Biochemist: This site on an RNA polymerase sigma factor from Planctomycetota mixes greasy side chains with many charged ones. How does a minibinder cover the first kind while satisfying the second?

The target sequence is: MITPLESEHQKVLLRNWARGNRESGEELLRQMLPGIYGLCYRILGRDADAQDAAQETFARMCAEIRKGTEIRDVRKWAATVAMNRSIDMKRVRGREVELEPELAPAAETADPLDRIDGENLRKWMEKLPERYRVVLHHHFYMDMKPQEIAEVMKLEAGTARVLLHRAIAALRKAAGQEKGTTEP

The starting binder is: SPTARRLRRFRARNRDVGRRARERHPELFARPLSNDPERLREIIRVLLEVSDDPAIRDRLRRILMFVDVLFD

A model of the two together, with the target as the first chain:
């Protein structure tokens, strides 16, 4: 869950950006980047493609701000655009694509966020269907509740709630298999 | 692209945080990552200790939430 302080801070950055403060806009995009890139990666499975989808998302946001469009919920807006673009890009490539293997095999040079996400969470999530990976990302990395997930994924609220529950259960099973699960 | 530059800068800041954490706790980062939730939380706490970038700190808090749910 995003803390109220970060949500309020992002609203201030967006407001200042809309008033012409380019520095506030750059800071907002910098803060949103890991979440938006990660979402694109959950769908596209390729670093270069995920960067391209994230770039288009941010370019569209910049265009809307220049037009004077009011973005009420920048988190949901960006997630919707990023997901739609990623799905479109995947369709052009064809069918579902497996995630690429870990980019950097040298553990000593890997950054700590990639070690935690890449060594454990990414490995476990790679075993899951795309829809589970996406719903987990929305909930944990974008701090969305089931109703918000339903809007972004174009699902009914009850369906989003069931999907999230199933995705968490599947991830726990994948994590337990790595641990050599011991029943109590 | 501007997003590629932003991602490179984010990754560079992550590497710096990782370097500082490894300097303070070399034994913690020498072992392979495990499913032990106490160890995962300890790693995250050390990374937070040396991090001052809001984006990195937010990501670390999100991973901590993930760990809590997975091993609750």
């Amino acid at each position: 869950m995003i803390t109220p302080l970060e949500s309020e801070h992002q609203k201030v950055l967006l407001r200042n950006w809309a008033r012409g403060n380019r520095e506030s806009g750059e800071e907002l995009l910098r803060q949103m980047l890991p979440g938006i890139y990660g979402l694109c990666y959950r769908i596209l499975g390729r670093d270069a493609d995920a960067q391209d989808a994230a770039q288009e998302t941010f370019a569209r946001m910049c265009a809307e701000i220049r037009k004077g469009t009011e973005i009420r919920d920048v988190r949901k807006w960006a997630a919707t655009v990023a997901m739609n673009r990623s799905i479109d890009m995947k369709r052009v490539r064809g069918r579902e694509v497996e995630l690429e293997p870990e980019l950097a095999p040298a553990a000593e040079t890997a950054d700590p966020l990639d070690r935690i996400d890449g060594e454990n969470l990414r490995k476990w999530m790679e075993k899951l269907p795309e829809r589970y990976r996406v719903v987990l990302h929305h909930h944990f990395y974008m701090d969305m509740k089931p109703q918000e997930i339903a809007e972004v994924m174009k699902l009914e609220a009850g369906t989003a709630r069931v999907l999230l529950h199933r995705a968490i259960a599947a991830l726990r099973k994948a994590a337990g298999q790595e641990k050599g699960t011991t029943e109590p | 692209s501007p997003t590629a530059r932003r991602l490179r800068r984010f990754r560079a800041r992550n590497r710096d945080v990782g370097r500082r954490a490894r300097e303070r706790h070399p034994e913690l980062f020498a072992r392979p990552l495990s499913n032990d939730p106490e160890r995962l939380r300890e790693i995250i706490r050390v990374l937070l200790e040396v991090s001052d970038d809001p984006a990195i700190r937010d990501r670390l808090r999100r991973i901590l939430m993930f760990v809590d749910v997975l091993f609750d």

Structural biologist: Every structure and outcome here is a model's prediction, untested by experiment. Edited residues always belong to the binder, and the residues they contact belong to the target.

Biochemist: Leu33 rests on the target's Arg115 and Ile116, Met65 on Met1, and Val69 on Phe140, with a backbone hydrogen bond to Arg172. Would you expect Leu33Ala, Met65Asp and Val69His together to destabilise the complex?

Structural biologist: Yes, it is likely destabilised. His69 keeps valine's contacts, but Ala33 only grazes Asn120, and Asp65 only brushes Phe140. Lost hydrophobic contact may be the cost, though no single edit can be blamed.

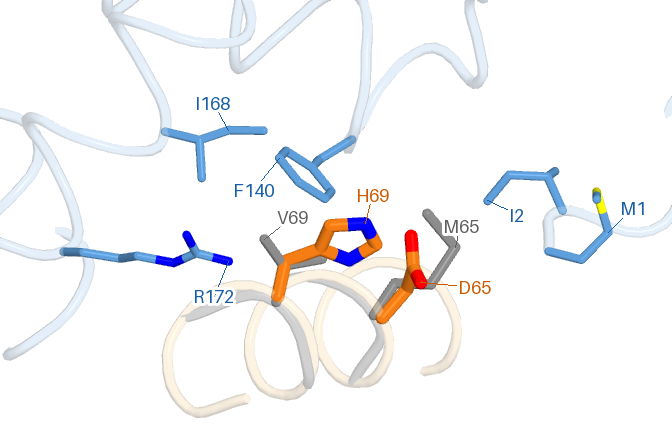
Val69His and Met65Asp near target Met1, Phe140 and Arg172, with old side chains gray, new ones orange and target residues blue. The close-ups each come from a single predicted structure, whose polar contacts are dashed; the text counts only contacts that most of the models share.

Biochemist: Arg11 bonds to the target's Tyr37 and Asp47, Asn35 touches Trp124 and Lys179, and Phe66 sits among Leu121, Phe140, Tyr141 and Leu171. Is a design with Arg11Ala, Asn35Asp and Phe66Leu expected to gain or lose affinity?

Structural biologist: It is expected to lose affinity. The binder sits differently, Ala11 and Asp35 have no lasting partners, and Leu66 reaches Asp117 and Leu121. Losing the salt bridge and the aromatic ring could both matter.

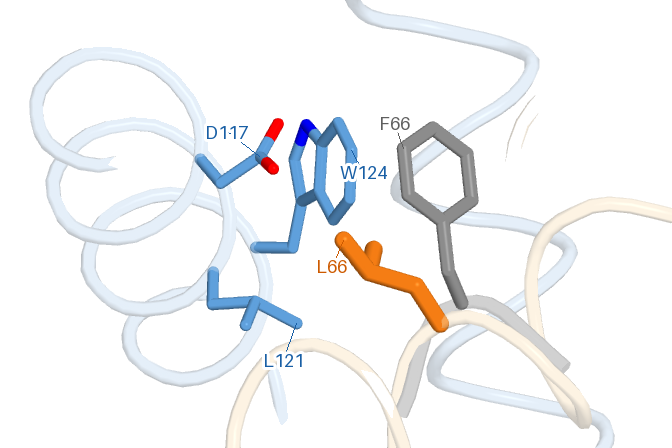
Phe66Leu near target Asp117, Leu121 and Trp124, with the old binder overlaid on the new pose.

Biochemist: Loop residue Asn35 touches Trp124 and Lys179, Ile43 in helix 2 meets Ile116, and Met65 in helix 3 meets Met1. Do Asn35Arg, Ile43Arg and Met65Asn leave binding intact?

Structural biologist: Yes, and predicted binding improves, so this becomes the working design. Arg35 forms a salt bridge with Glu178 and touches Thr181, Arg43 still meets Ile116, and Asn65 skims Phe140. The binder's Phe66 also gains Leu136, and its Leu70 a backbone hydrogen bond to Arg172. The charge pair or the reseated helix 3 may help, but the edits share the credit.

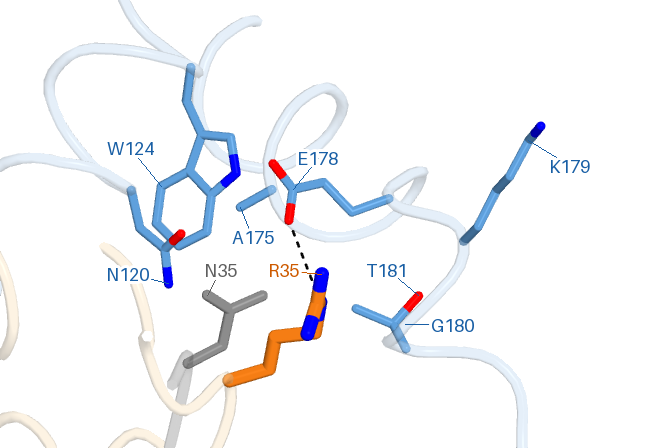
Asn35Arg near target Trp124, Glu178 and Thr181.

Biochemist: Leu7 in helix 1 lies against the target's Leu33, Tyr37 and Gln51. Would Leu7Arg destabilise the complex?

Structural biologist: Yes, probably severely. Arg7 bonds to Tyr37 and Asp47, but the binder's Arg11 loses those same partners. The edit seems to give up packing on target Leu33 merely to displace a neighbour.

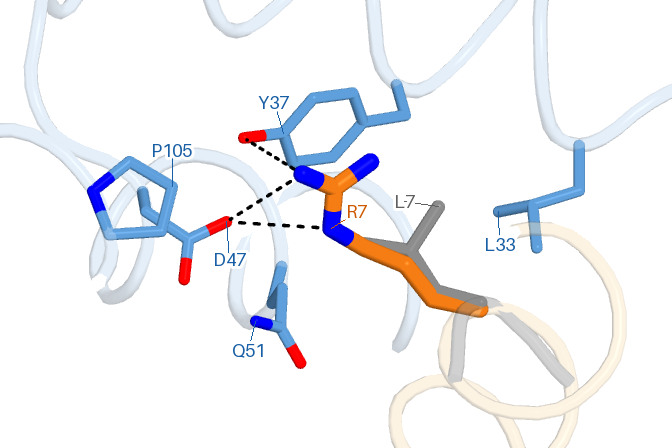
Leu7Arg near target Leu33, Tyr37, Asp47 and Gln51.

Biochemist: The binder's Leu33, in the loop, now touches Asp117. Is the Leu33Pro design predicted to gain or lose affinity?

Structural biologist: Likely neither; predicted affinity holds. Pro33 makes no persistent contact, suggesting that the leucine contributes little here. The working design is unchanged.

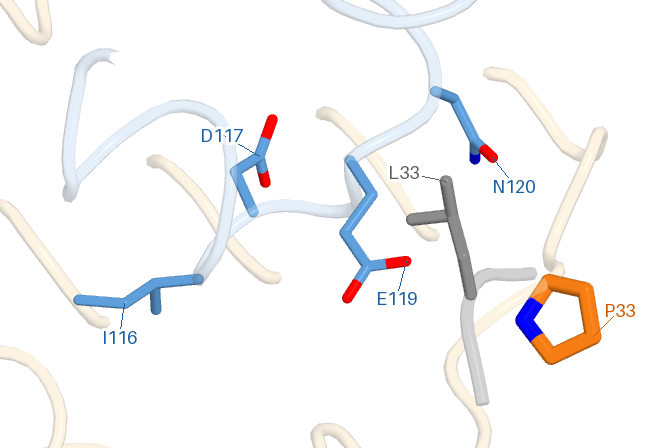
Leu33Pro near target Ile116, Asp117 and Asn120.

Biochemist: Leu70 in helix 3 nestles against Trp124, Leu171 and Arg172. Does Leu70Gln leave binding intact?

Structural biologist: No, predicted binding is greatly impaired, and the binder cannot be placed reliably. A polar amide would presumably shed water in this greasy spot without adequate hydrogen bonds in return.

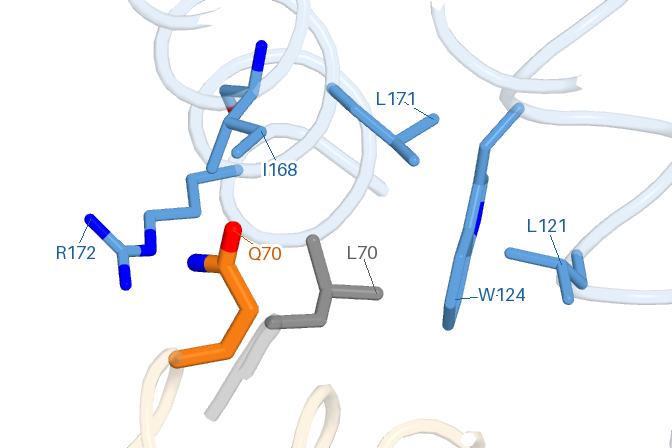
Leu70Gln overlaid on the earlier pose, near target Trp124, Leu171 and Arg172.

Biochemist: A helical turn away, Phe66 contacts Leu121, Met125, Leu136, Phe140, Tyr141 and Leu171. Would you expect Phe66Asp to destabilise the complex?

Structural biologist: Yes, the predicted loss is large. No trustworthy arrangement emerges, but a short carboxylate would probably leave this hydrophobic pocket underfilled and bury a charge.

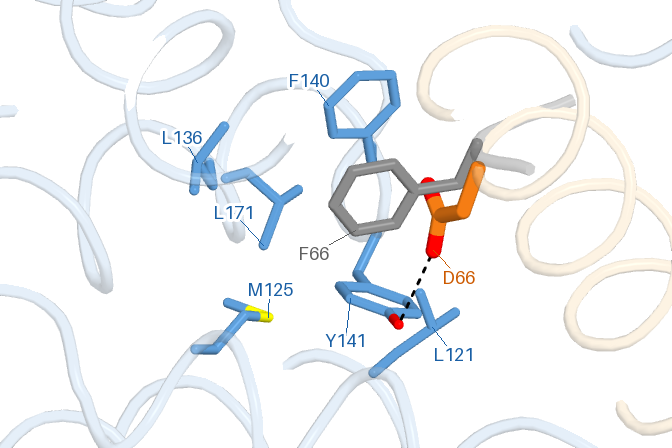
Phe66Asp among target Leu121, Met125, Leu136, Phe140, Tyr141 and Leu171.

Biochemist: Arg11 pairs with Tyr37 and Asp47, Arg35 meets Glu178 and Thr181, and Arg43 leans on Ile116. How does predicted affinity respond to Arg11Met, Arg35Asn and Arg43Pro?

Structural biologist: It is predicted to fall sharply, leaving the binder's position uncertain. Salt-bridging groups disappear, and proline may disrupt helix 2; those effects cannot be separated.

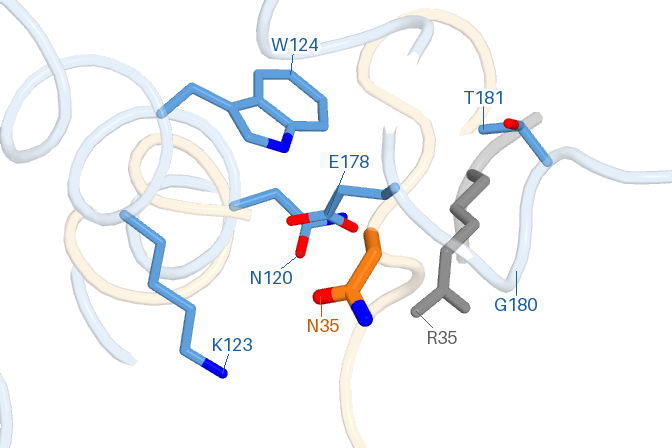
Arg35Asn overlaid on the earlier pose, near target Trp124, Glu178 and Thr181.

Biochemist: Thr3, early in helix 1, touches Ala54 and hydrogen-bonds to Gln55 through both side chain and backbone. Does binding survive Thr3Val?

Structural biologist: Yes, it is essentially untouched in the prediction. Val3 keeps the backbone bond and adds contact with Gln51 and Phe58, perhaps offsetting the lost hydroxyl. The working design keeps threonine.

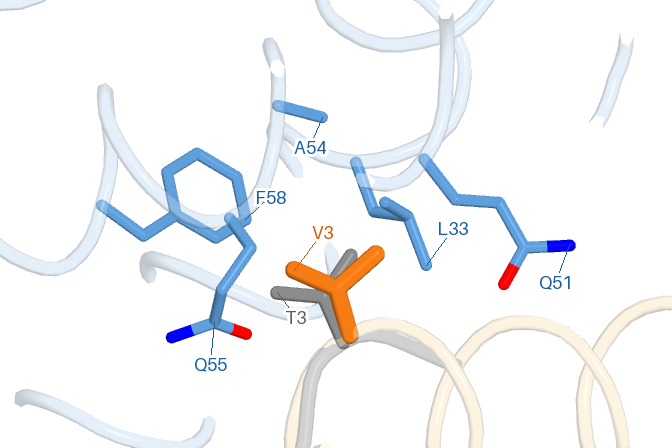
Thr3Val near target Gln51, Ala54, Gln55 and Phe58.

Biochemist: Arg13 sits near the target's like-charged Arg30, binder Leu33 touches Asp117, and Leu47 touches Ile116. Would Arg13Trp, Leu33Lys and Leu47Val destabilise the complex?

Structural biologist: Yes, that is the prediction. Trp13 and Lys33 find no stable partners, while Val47 retains Ile116. With a repulsion removed and the binder's Asn14 newly bonded to the Ala110 backbone, the contacts do not readily explain the loss.

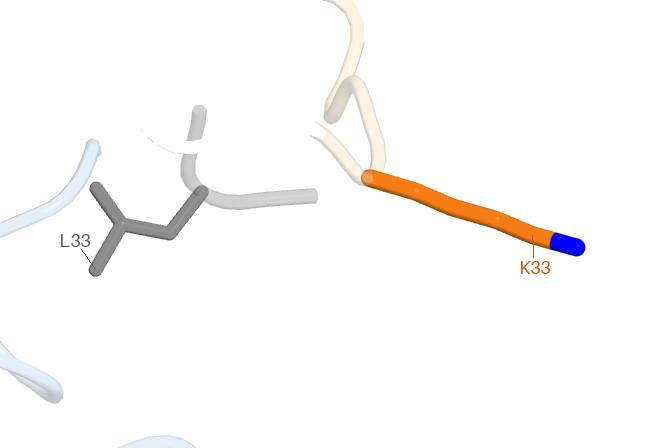
Leu33Lys, with the old binder overlaid on the new pose and no target residue near enough to draw.

Biochemist: Arg15 in helix 1 touches Ala110; in helix 3, Ile63 meets Tyr141 and Phe71 meets Trp124. Is a design with Arg15Met, Ile63Lys and Phe71His predicted to gain or lose affinity?

Structural biologist: It is predicted to lose affinity. Met15 touches Pro112 and Lys63 gains a salt bridge to Asp114, but His71 hardly reaches Trp124, and the binder's Leu70 loses its backbone bond. The new charge pair apparently cannot repay those losses.

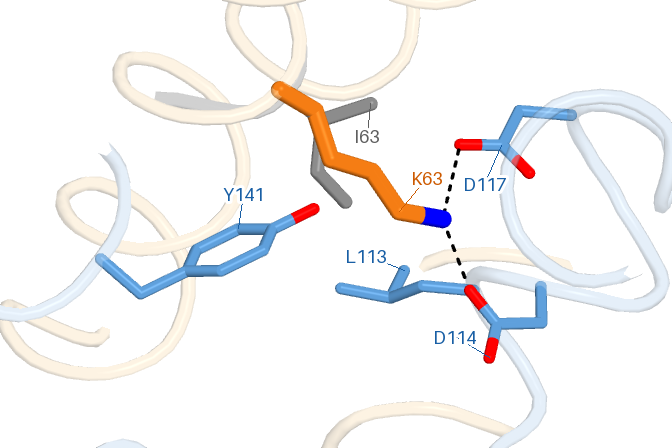
Ile63Lys near target Asp114, Asp117 and Tyr141.

Biochemist: Ser1 touches Gln55, Leu60 touches Leu113, and Leu70 lies against Trp124, Leu171 and Arg172. Do Ser1Thr, Leu60Met and Leu70Asp leave binding intact?

Structural biologist: No, modelled binding suffers badly, with no dependable placement. A charge at position 70 is my main suspect, given the glutamine result, although this design does not isolate it.

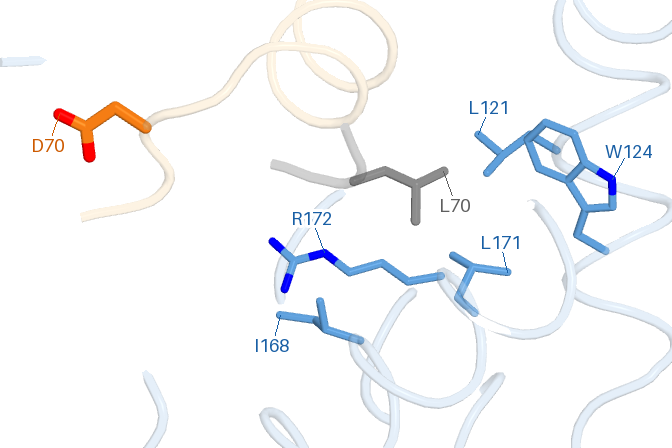
Leu70Asp overlaid on the earlier pose, near target Trp124, Leu171 and Arg172.

Biochemist: Arg35 contacts Glu178 and Thr181, Arg43 touches Ile116, and Leu48 in helix 2 has no regular partner. Would Arg35Asp, Arg43Val and Leu48Ile destabilise the complex?

Structural biologist: No, stability likely stays about the same, and the working design stands. Asp35 rests on Trp124, while Val43 and Ile48 make no lasting contact. The binder's Asn14 and Ile44 pick up Ala110 and Leu113, respectively. Either these compensate, or the Glu178 salt bridge matters little.

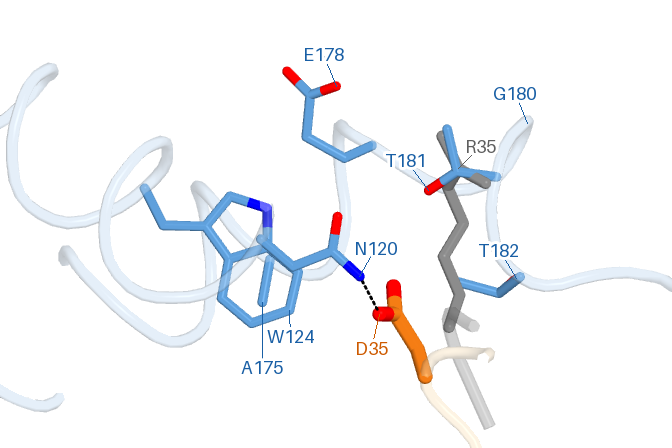
Arg35Asp near target Trp124, Glu178 and Thr181.

Biochemist: Leu40 in helix 2 lies against Asp117. Is the Leu40Met design expected to gain or lose affinity?

Structural biologist: A gain is predicted, and the edit joins the working design. Met40 reaches Trp124, while the binder's Ile63 regains Asp117 and its Val69 loses Ile168. A flexible thioether against an indole ring is plausibly a better match than leucine against a carboxylate.

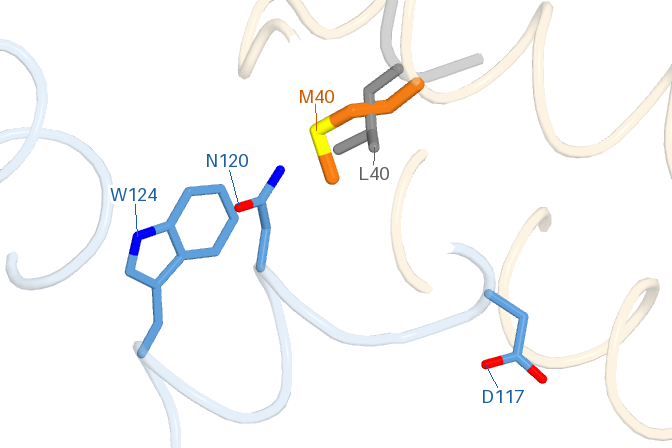
Leu40Met near target Asp117, Asn120 and Trp124.

Biochemist: Asn14 in helix 1 only brushes Leu113. Does Asn14Gln leave binding intact?

Structural biologist: Yes, predicted binding is essentially unchanged, so asparagine stays. The longer Gln14 hydrogen-bonds to the Leu113 backbone and touches Leu113 and Ile116, perhaps only repaying the cost of ordering and desolvating it.

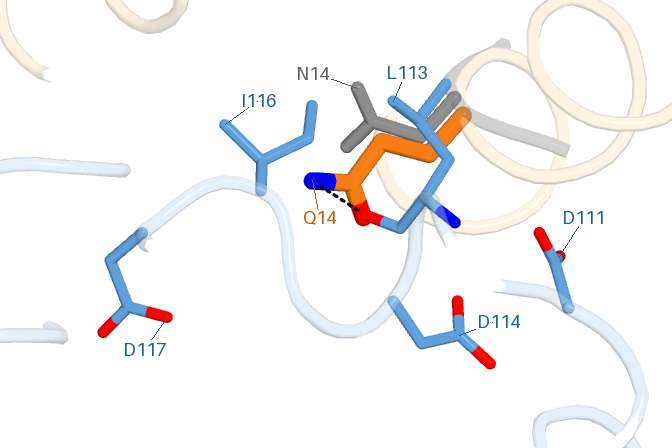
Asn14Gln near target Leu113 and Ile116.

Biochemist: Which design is best overall?

Structural biologist: The one carrying Asn35Arg, Leu40Met, Ile43Arg and Met65Asn. It is predicted to bind far better than the start, with a confidently modelled interface.

Its sequence is: SPTARRLRRFRARNRDVGRRARERHPELFARPLSRDPERMRERIRVLLEVSDDPAIRDRLRRILNFVDVLFD

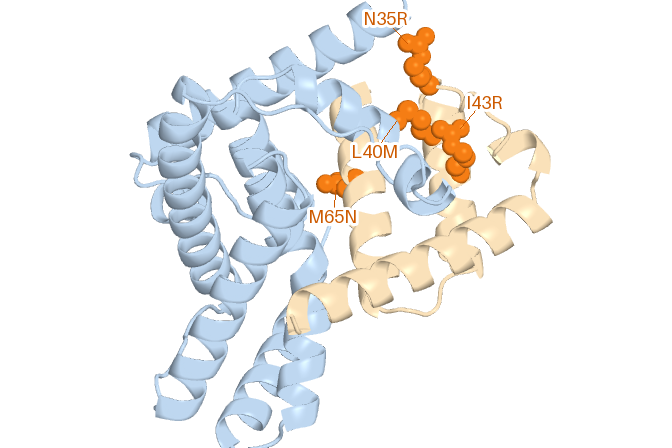
The whole final complex, with the target pale blue, the binder pale orange and side chains that differ from the start as orange spheres.

Biochemist: So what does this target want from a binder?

Structural biologist: The predictions favor a hydrophobic face on binder helix 3: Phe66 in the pocket around target Leu121 and Phe140, Leu70 against Trp124 and Leu171, and probably Phe71 beside Trp124. Methionine at binder position 40 adds cover for that tryptophan. On helix 1 they favor Leu7 against target Leu33 and Tyr37, with Arg11 apparently best left paired to Asp47.

Binder positions 3, 14, 33, 35 and 43 tolerate at least some substitutions, and an extra polar contact alone promises no gain. The predictions argue against polar or charged replacements at 66 and 70, arginine at 7 and, less certainly, proline within helix 2.